# Replacements at a Minibinder Interface on Phosphoglycolate Phosphatase

The target is phosphoglycolate phosphatase from Rhodobacterales, an enzyme that removes the phosphate group from phosphoglycolate; the chain shown may be one domain of it. The binder is a 63-residue minibinder. Every structure and every binding outcome described here comes from computational prediction, and none has been measured in a laboratory.

Target sequence: MKTIAFDLDGTLMDSVPHIHAAVAEALSELGLPTITVEETPGFVGRGLPVLLERVLAHVGASPDRHKALYDRTMHHYVTTPSDPASLYPGVPEALETLRSAGHRLTLCTNKPFAATETAIRDTGLAPFFDLVIGGDSLPTRKPDPAMLIAALDGAAQTLYVGDSETDCETAQAAGVPFVLFTEGYRNAPPETLPHVALFSDWTLAPDIFATLW

Starting binder sequence: MTPLERAAEELRRGDDPLLRYLVRLVEENGGEVEVEYDEETNMFTITFRLADGTEYTLRRRAR

A model of the two together, with the target as the first chain:
Amino acid sequence: MKTIAFDLDGTLMDSVPHIHAAVAEALSELGLPTITVEETPGFVGRGLPVLLERVLAHVGASPDRHKALYDRTMHHYVTTPSDPASLYPGVPEALETLRSAGHRLTLCTNKPFAATETAIRDTGLAPFFDLVIGGDSLPTRKPDPAMLIAALDGAAQTLYVGDSETDCETAQAAGVPFVLFTEGYRNAPPETLPHVALFSDWTLAPDIFATLW
Amino acid sequence: MTPLERAAEELRRGDDPLLRYLVRLVEENGGEVEVEYDEETNMFTITFRLADGTEYTLRRRAR
């Protein structure tokens, strides 16, 4: 029995369409230039405040607009439903296999807590997670290790599953074995990110994880 | 014991490092802890609200 913590955006679900829709609507409401869906993955990983700093810089808008953009983006995050089709293929089945094997599953995401709750309810993932920690659940967020340490809840046998440089850095800082999902929002080649295993296909994930104990 | 009483007991025990840390933040900064229990899922939603309006919220399964 292990405790396995998961990132959400880019690991369990392709959240880019939902993130893009929320940010683009907020930009439009404020009369600011927009972004494309293709640009959006490049902004994801360090939490909403950093995402919007990057967006403002990208579109050439004043950093002074950050608070207004944050408030409108958060509104759209929590009021726009997440599409269940955004889950990567095989995710619900993999999580059920891991839970049935007796593993404890927890969520460790820089996505704001309210938006995380909406996303996992809308996609049907909420029942799998014994502990949900969002980007504003603690005073710090990834890559600070505190969120991951909390999500692992004192377990002796642990894994962290994520898709990005932020996730890898967090796992290293926490001293936790890291498994890399390769089809998310990583910018660097996978061989540059320390990991104990990697995978691109969630249907293989339980068997791969079983080799790590 | 009611679900709310169980949540209060878990917080008072102080054997959960995460909850202990967040309770300490409330005590040091002034504020309150709010707990909501969902009987259908056996989950607590715990909100730590500081005097300056900062909120920290998490969700966990009741033990």
């Amino acid at each position: 029995m292990k405790t396995i913590a998961f990132d959400l955006d880019g690991t369990l679900m392709d959240s880019v369409p939902h993130i893009h829709a929320a940010v683009a609507e907020a930009l439009s409401e404020l009369g600011l230039p927009t972004i494309t869906v293709e640009e959006t993955p490049g902004f994801v990983g360090r939490g909403l405040p950093v995402l919007l700093e990057r967006v403002l810089a990208h579109v050439g808008a004043s950093p002074d607009r950050h608070k207004a953009l944050y408030d409108r983006t958060m509104h759209h995050y929590v009021t726009t439903p997440s599409d269940p089709a955004s889950l990567y293929p095989g995710v619900p089945e993999a999580l059920e296999t891991l839970r049935s094997a007796g593993h404890r599953l927890t969520l460790c995401t820089n996505k704001p807590f309210a938006a995380t709750e909406t996303a996992i309810r809308d996609t049907g993932l909420a029942p799998f997670f014994d502990l949900v920690i969002g980007g504003d659940s603690l005073p710090t967020r990834k890559p600070d290790p505190a969120m991951l340490i909390a999500a692992l809840d004192g377990a002796a046998q642990t894994l962290y599953v994520g898709d990005s440089e932020t996730d890898c850095e967090t796992a290293q800082a926490a001293g936790v074995p890291f498994v890399l999902f390769t089809e998310g929002y990583r910018n660097a080649p996978p061989e540059t990110l320390p990991h104990v295993a990697l995978f691109s296909d969630w249907t293989l994930a339980p068997d791969i994880f079983a080799t790590l104990w | 014991m009611t679900p709310l009483e169980r949540a209060a007991e878990e917080l008072r025990r102080g054997d959960d490092p995460l909850l202990r840390y967040l309770v300490r933040l409330v005590e040091e900064n002034g504020g309150e802890v709010e707990v909501e229990y969902d009987e259908e899922t056996n989950m607590f939603t715990i909100t730590f609200r500081l005097a300056d309006g900062t909120e920290y919220t998490l969700r966990r399964r009741a033990r």

The target site combines a greasy surface with scattered charges. Leu131, Val132 and Ile133 lie in a strand, Phe113, Glu117 and Ala150 in helices, and Asp130, Ser137, Leu138, Pro139 and Asp153 in loops.

The starting binder meets this site with two elements. From helix 2, Leu18, Tyr21, Leu22 and Leu25 cover target Leu138, Pro139 and Ala150. From strand 3, Tyr56 covers target Ser137, Leu138 and Pro139, while Arg59 and Arg61 form salt bridges with target Glu117 and Asp130. Both also pair backbone to backbone with the target, at Val132 and Asp130. Two spots look less comfortable: binder Asp16 lies near target Asp153, and binder Arg63 lies near target Arg104, although Arg63 also forms a salt bridge with Asp153.

## 1. p.Thr57Leu

Binder Thr57, in strand 3, rests against target Phe113, and its backbone hydrogen-bonds to target Ser137. The replacement exchanges a small polar side chain for a larger greasy one. The design ranks level with the starting binder, which remains the best design so far. Leu57 keeps both contacts and adds a backbone-to-backbone hydrogen bond with target Asp136, while binder Thr45 also reaches Phe113. Phe113 probably accepts either side chain because both offer it a nonpolar surface.

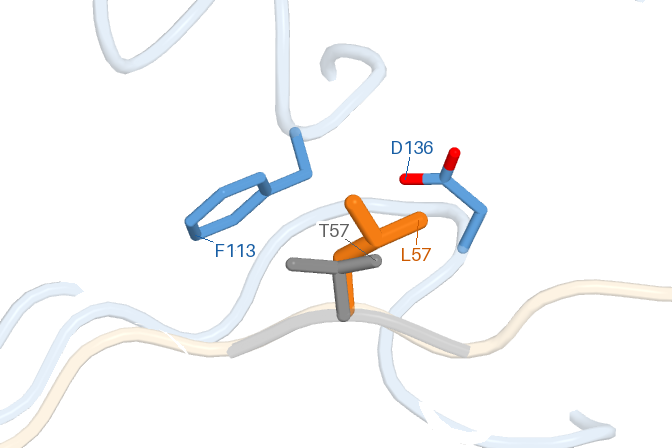
Close-up of p.Thr57Leu with target Phe113 and Asp136; the old side chain is gray, the new one orange and the target's residues blue. Dashes in these pictures mark polar contacts in a single prediction; the text follows the consensus of the predictions, so the two can differ.

## 2. p.Tyr56Ile

Binder Tyr56, in strand 3, lies across target Ser137, Leu138 and Pro139. Isoleucine is greasy too, but smaller and without an aromatic ring. This replacement is predicted to destabilize the complex by a large margin, so the starting binder is retained. The model no longer places the binder on the target reliably, and no new contacts can be read. A likely reason is the loss of the broad aromatic face that covered Leu138 and Pro139.

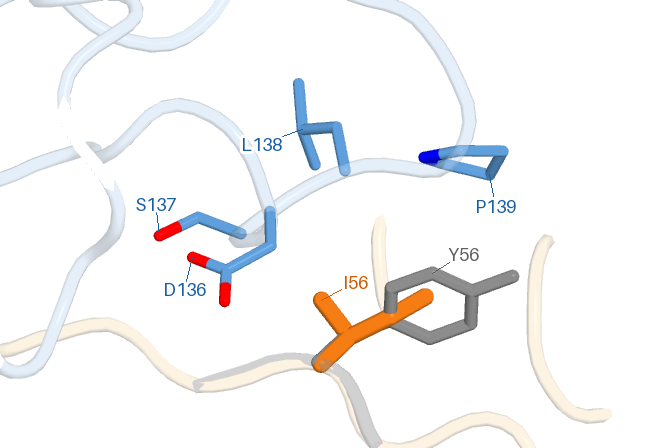
Close-up of p.Tyr56Ile with target Asp136, Ser137, Leu138 and Pro139.

## 3. p.Leu58Met

Binder Leu58, in strand 3, only grazes target Phe113, Leu131, Val132 and Ser137. Methionine is similarly nonpolar but more flexible. The replacement is expected neither to help nor to hurt, and the starting binder stays in place. Met58 settles against target Ile133 and Ser137, while binder Met43 loses its contact with target Asp130. One nonpolar side chain has taken over from another, which may be why little changes.

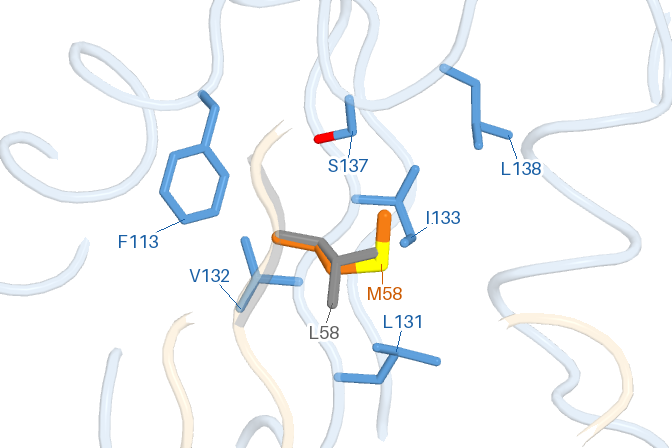
Close-up of p.Leu58Met with target Phe113, Leu131, Val132, Ile133, Ser137 and Leu138.

## 4. p.Met43Lys + p.Tyr56Trp + p.Leu58Tyr

Three binder positions change together. Met43, in strand 2, touches target Asp130; Tyr56 covers Ser137, Leu138 and Pro139; Leu58 makes only light contacts. The combined design ranks far lower than the starting binder and is dropped. The new contacts do not look poor: the Lys43 side chain hydrogen-bonds to the backbone of target Ala126 and Phe129, Trp56 covers the same three residues as Tyr56, and Tyr58 meets Leu131 and Ile133. However, binder Arg59 loses its contact with target Val132. The bulk added at positions 56 and 58 may strain the fit, but the three replacements cannot be judged separately.

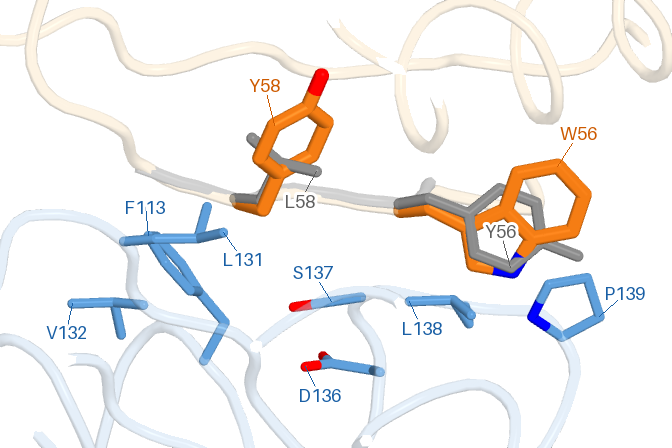
Close-up of p.Tyr56Trp and p.Leu58Tyr with target Phe113, Leu131, Val132, Asp136, Ser137, Leu138 and Pro139.

## 5. p.Arg13His

Binder Arg13, in helix 1, has no lasting contact with the target. Histidine is smaller and usually carries less positive charge. The design is predicted to bind better than the starting binder and becomes the best design so far, so His13 is carried forward. His13 does not touch the target either, and binder Met43 loses its contact with Asp130. The contacts therefore do not explain the gain; any benefit is presumably indirect.

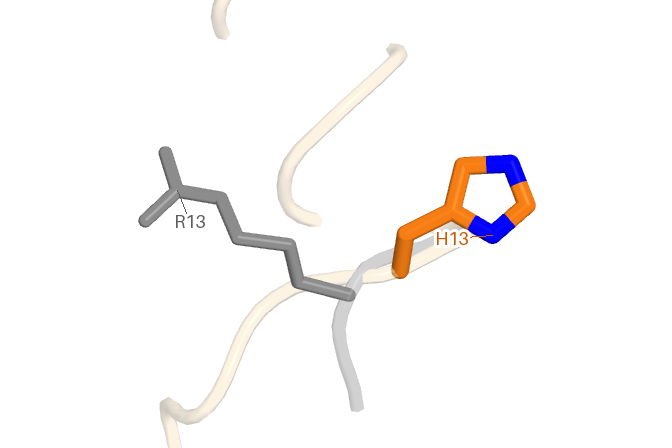
Close-up of p.Arg13His, with no target residue close enough to be drawn.

## 6. p.Asp16Tyr

Binder Asp16, in a loop, sits near target Asp153, where two negative charges should repel. Tyrosine removes the binder's charge and adds an aromatic ring. Even so, the replacement is expected to hurt, and the design with His13 is kept. Tyr16 does rest against Asp153, and binder Arg60 now touches target Leu131 but also comes close to target Arg104. That new pairing of positive charges may offset the relief at Asp153, though the contacts do not settle the matter.

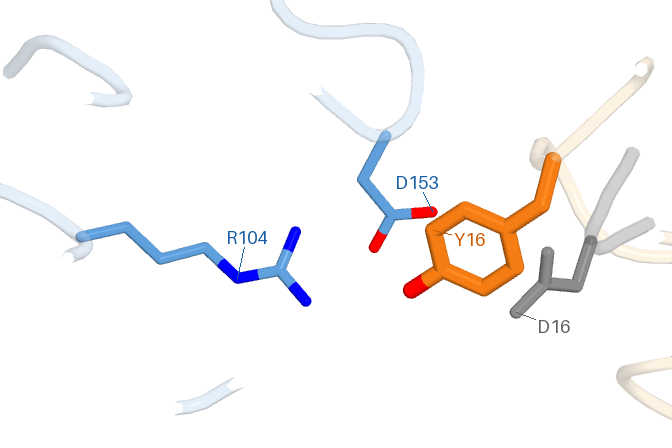
Close-up of p.Asp16Tyr with target Arg104 and Asp153.

## 7. p.Arg20Lys + p.Glu55Ala + p.Leu58Ile

Binder Arg20, in helix 2, has no steady contact with the target. Glu55, in strand 3, brushes target Asp136, and Leu58 grazes several greasy residues. Together the replacements bring a predicted gain, and all three are carried forward in a new best design. Lys20 remains clear of the target, Ala55 still brushes Asp136, and Ile58 rests against Ile133. The nonpolar match between Ile58 and Ile133 is a plausible contributor, as is the removal of a negative charge beside Asp136, but no single replacement can be credited.

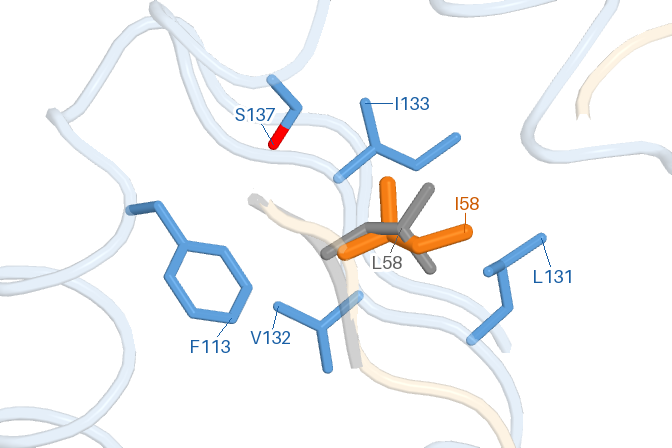
Close-up of p.Leu58Ile with target Phe113, Leu131, Val132, Ile133 and Ser137.

## 8. p.Tyr21His

Binder Tyr21, in helix 2, lies against target Pro139. Histidine keeps a ring, but a smaller and more polar one. This design ranks lower than the best design so far, which is unchanged. His21 makes only slight contact with Pro139, probably because its ring offers less nonpolar surface to the proline.

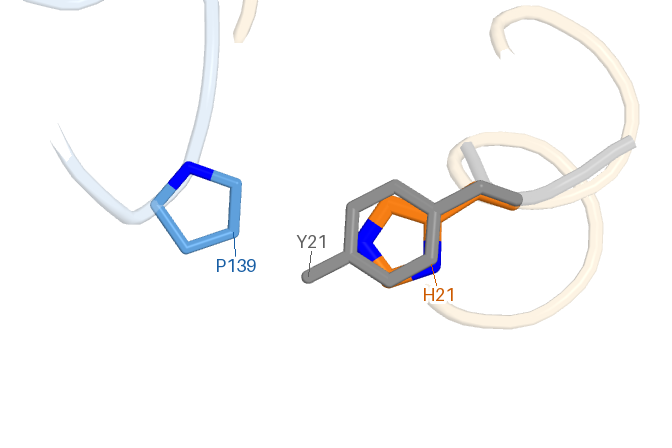
Close-up of p.Tyr21His with target Pro139.

## 9. p.Leu18Phe + p.Leu25Val + p.Met43Arg

Binder Leu18 touches target Leu138 and Ala150, Leu25 touches Pro139, and Met43 touches Asp130. The triple replacement is predicted to bind far worse, and none of it is kept. Phe18 holds both of the old contacts, and Arg43 gains a salt bridge with Asp130 and side-chain hydrogen bonds to the backbone of Pro127 and Phe129. Val25, however, no longer reaches Pro139, and binder Arg61 loses its side-chain hydrogen bond to the backbone of Pro127. The shorter valine may leave Pro139 exposed, but the share of each replacement is unknown.

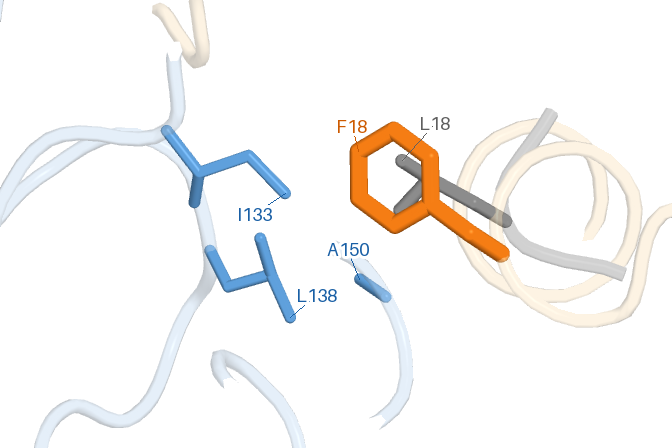
Close-up of p.Leu18Phe with target Ile133, Leu138 and Ala150.

## 10. p.Phe44Leu

Binder Phe44, in strand 2, makes no steady contact with the target. Leucine is also greasy, but smaller and not aromatic. The replacement is predicted to stabilize the complex, and Leu44 joins the best design so far. It does not touch the target, though binder Arg60 now rests against Leu131. The effect is probably indirect, and the contacts do not show how it arises.

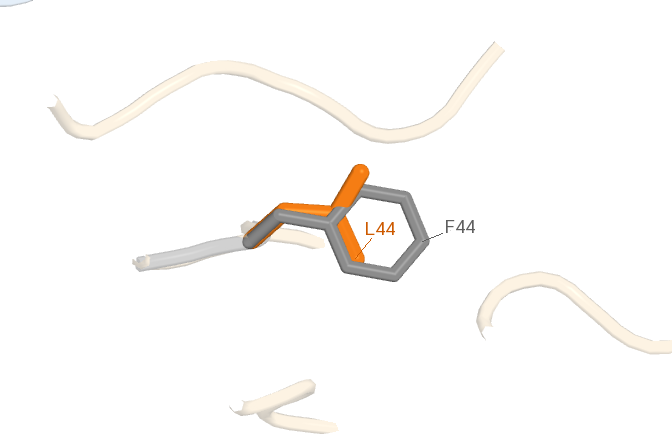
Close-up of p.Phe44Leu, with no target residue close enough to be drawn.

## 11. p.Tyr21Phe

Binder Tyr21 again lies against target Pro139. Phenylalanine keeps the ring and removes only the hydroxyl group. No real change is predicted, and Tyr21 is retained. Phe21 makes the same contact with Pro139, which suggests that the aromatic ring matters here more than the hydroxyl.

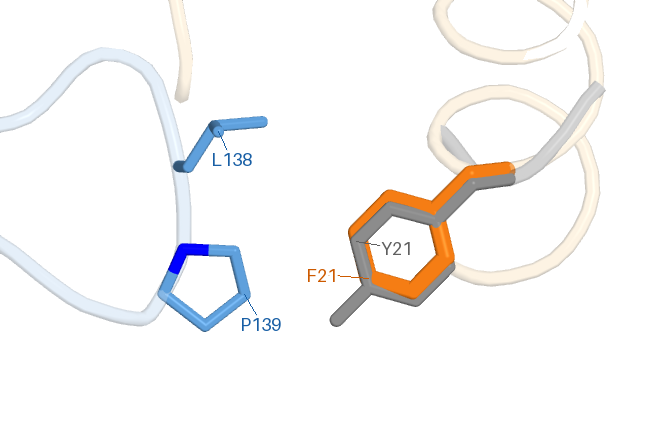
Close-up of p.Tyr21Phe with target Leu138 and Pro139.

## 12. p.Leu22Ile + p.Met43Glu + p.Ala55His

In the best design so far, all three binder residues make light contacts: Leu22 with target Ser137, Met43 with Phe129 and Asp130, and Ala55 with Asp136. Changing them together brings a large predicted loss, and the design is rejected. Ile22 and His55 have no steady contact. Glu43 forms a salt bridge with target Arg121, and binder Pro17, Leu18 and Tyr21 gain contacts with Gly154, Leu131 and Leu138. Placing a negative charge near Asp130 may be costly, but the replacements are not separated.

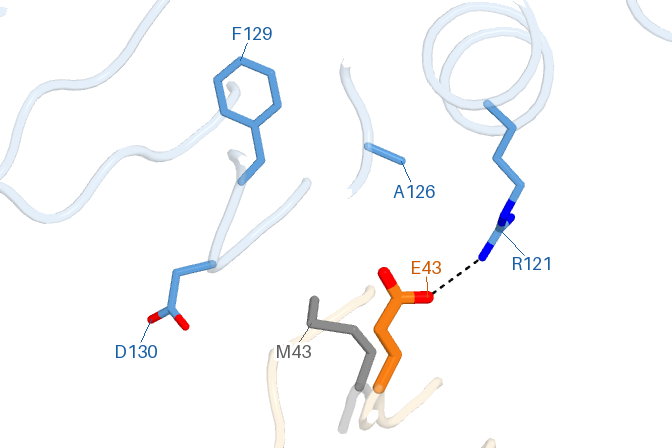
Close-up of p.Met43Glu with target Arg121, Ala126, Phe129 and Asp130.

## 13. p.Tyr21Arg + p.Arg59Ser + p.Arg61Lys

Binder Tyr21 covers Pro139. Arg59 touches Phe113, Glu117 and Val132 and forms a salt bridge with Glu117. Arg61 forms a salt bridge with Asp130, and its side chain hydrogen-bonds to the backbone of Pro127. The combination ranks far below the best design so far, which stands. Arg21 makes only loose contacts around Pro139. Ser59 keeps its backbone pairing with Val132 but loses Glu117, and Lys61 keeps the salt bridge but not the bond to Pro127. Losing the charge pair with Glu117 is a likely part of the cost, though not a proven one.

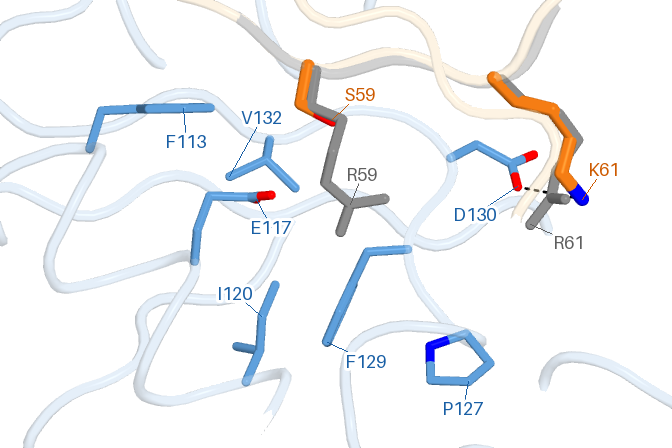
Close-up of p.Arg59Ser and p.Arg61Lys with target Phe113, Glu117, Ile120, Pro127, Phe129, Asp130 and Val132.

## 14. p.Leu18Ile + p.Leu25Glu + p.Thr57Val

Binder Leu18 touches Leu138 and Ala150, Leu25 touches Pro139, and Thr57 rests against Phe113 with a backbone hydrogen bond to Ser137. The three replacements are together expected to hurt badly, and the previous sequence is kept. Ile18 retains only Ala150, Glu25 has no steady contact, and Val57 preserves everything Thr57 had. Binder Leu22 gains Leu138. A charged glutamate is a poor match for the greasy surface at Pro139, which may account for some of the loss.

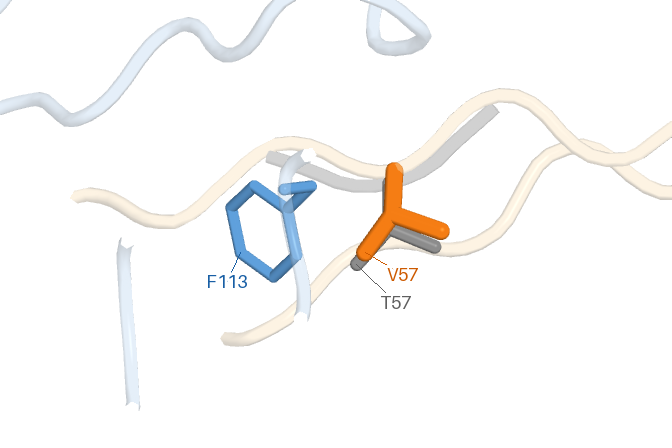
Close-up of p.Thr57Val with target Phe113.

## 15. p.Arg63Glu

Binder Arg63, in the loop at the chain's end, forms a salt bridge with target Asp153 but also sits near target Arg104. Glutamate reverses its charge. The design ranks about even with the best design so far, and Arg63 stays. Glu63 makes no steady contact, and binder Arg60 loses its contact with Leu131. Giving up an attraction and a repulsion together may roughly cancel out.

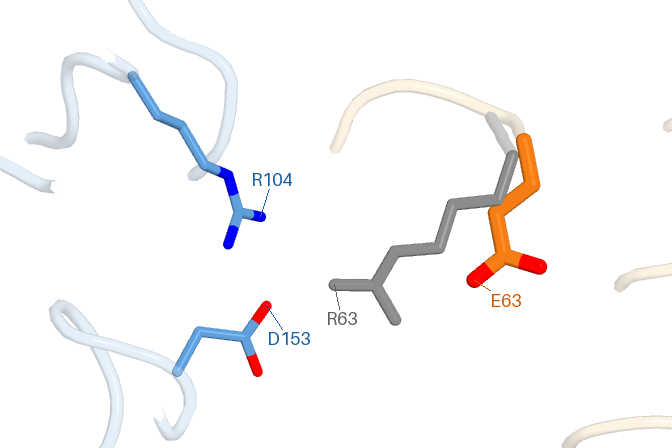
Close-up of p.Arg63Glu with target Arg104 and Asp153.

## 16. p.Arg60Phe

Binder Arg60, in strand 3, rests against target Leu131. Phenylalanine is greasy and uncharged. A predicted loss follows, and Arg60 is retained. Phe60 still touches Leu131, so that contact cannot explain the result; the missing positive charge is one possible cause.

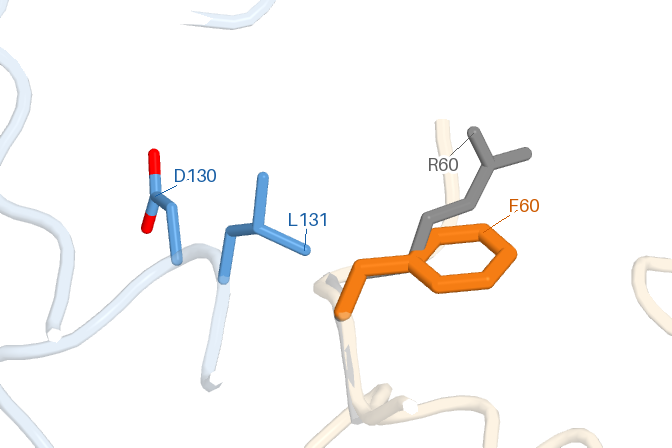
Close-up of p.Arg60Phe with target Asp130 and Leu131.

## The final design

The best design overall carries p.Arg13His, p.Arg20Lys, p.Phe44Leu, p.Glu55Ala and p.Leu58Ile. It ranks far higher than the starting binder, and its interface is modelled with confidence.

Final binder sequence: MTPLERAAEELRHGDDPLLKYLVRLVEENGGEVEVEYDEETNMLTITFRLADGTAYTIRRRAR

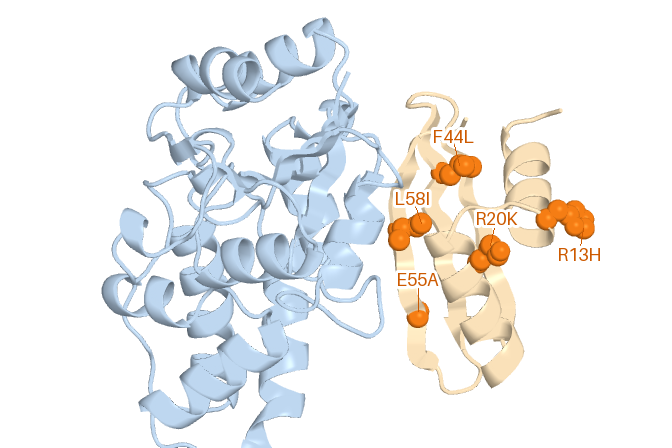
The whole final complex, with the target in pale blue, the binder in pale orange and the side chains that differ from the start as orange spheres.

## What this target wants from a binder

The predictions favor an aromatic, greasy cover over target Leu138 and Pro139. At binder position 21, tyrosine and phenylalanine are equivalent, while histidine is worse. At position 56, tyrosine is far better than isoleucine; tryptophan appears only in a failed combination. Leucine at positions 18 and 25 looks worth keeping, since every design that changes them ranks far lower, but always alongside other replacements.

On strand 3, the predictions favor keeping Arg59 and Arg61 opposite target Glu117 and Asp130, although their replacements were tried only together and with a change at position 21. Arg60 is preferred to phenylalanine. Position 57 tolerates leucine as well as threonine, and position 58 suits modest aliphatic side chains facing Ile133.

Some positions remain open. Lysine, arginine and glutamate at position 43 all occur in failed combinations, so none can be judged alone. Reversing the charge at position 63 changes little, and removing the like charge at position 16 with tyrosine does not help. The gains from His13 and Leu44, neither of which touches the target, are a reminder that residues away from the interface can matter, even when the contacts do not show why.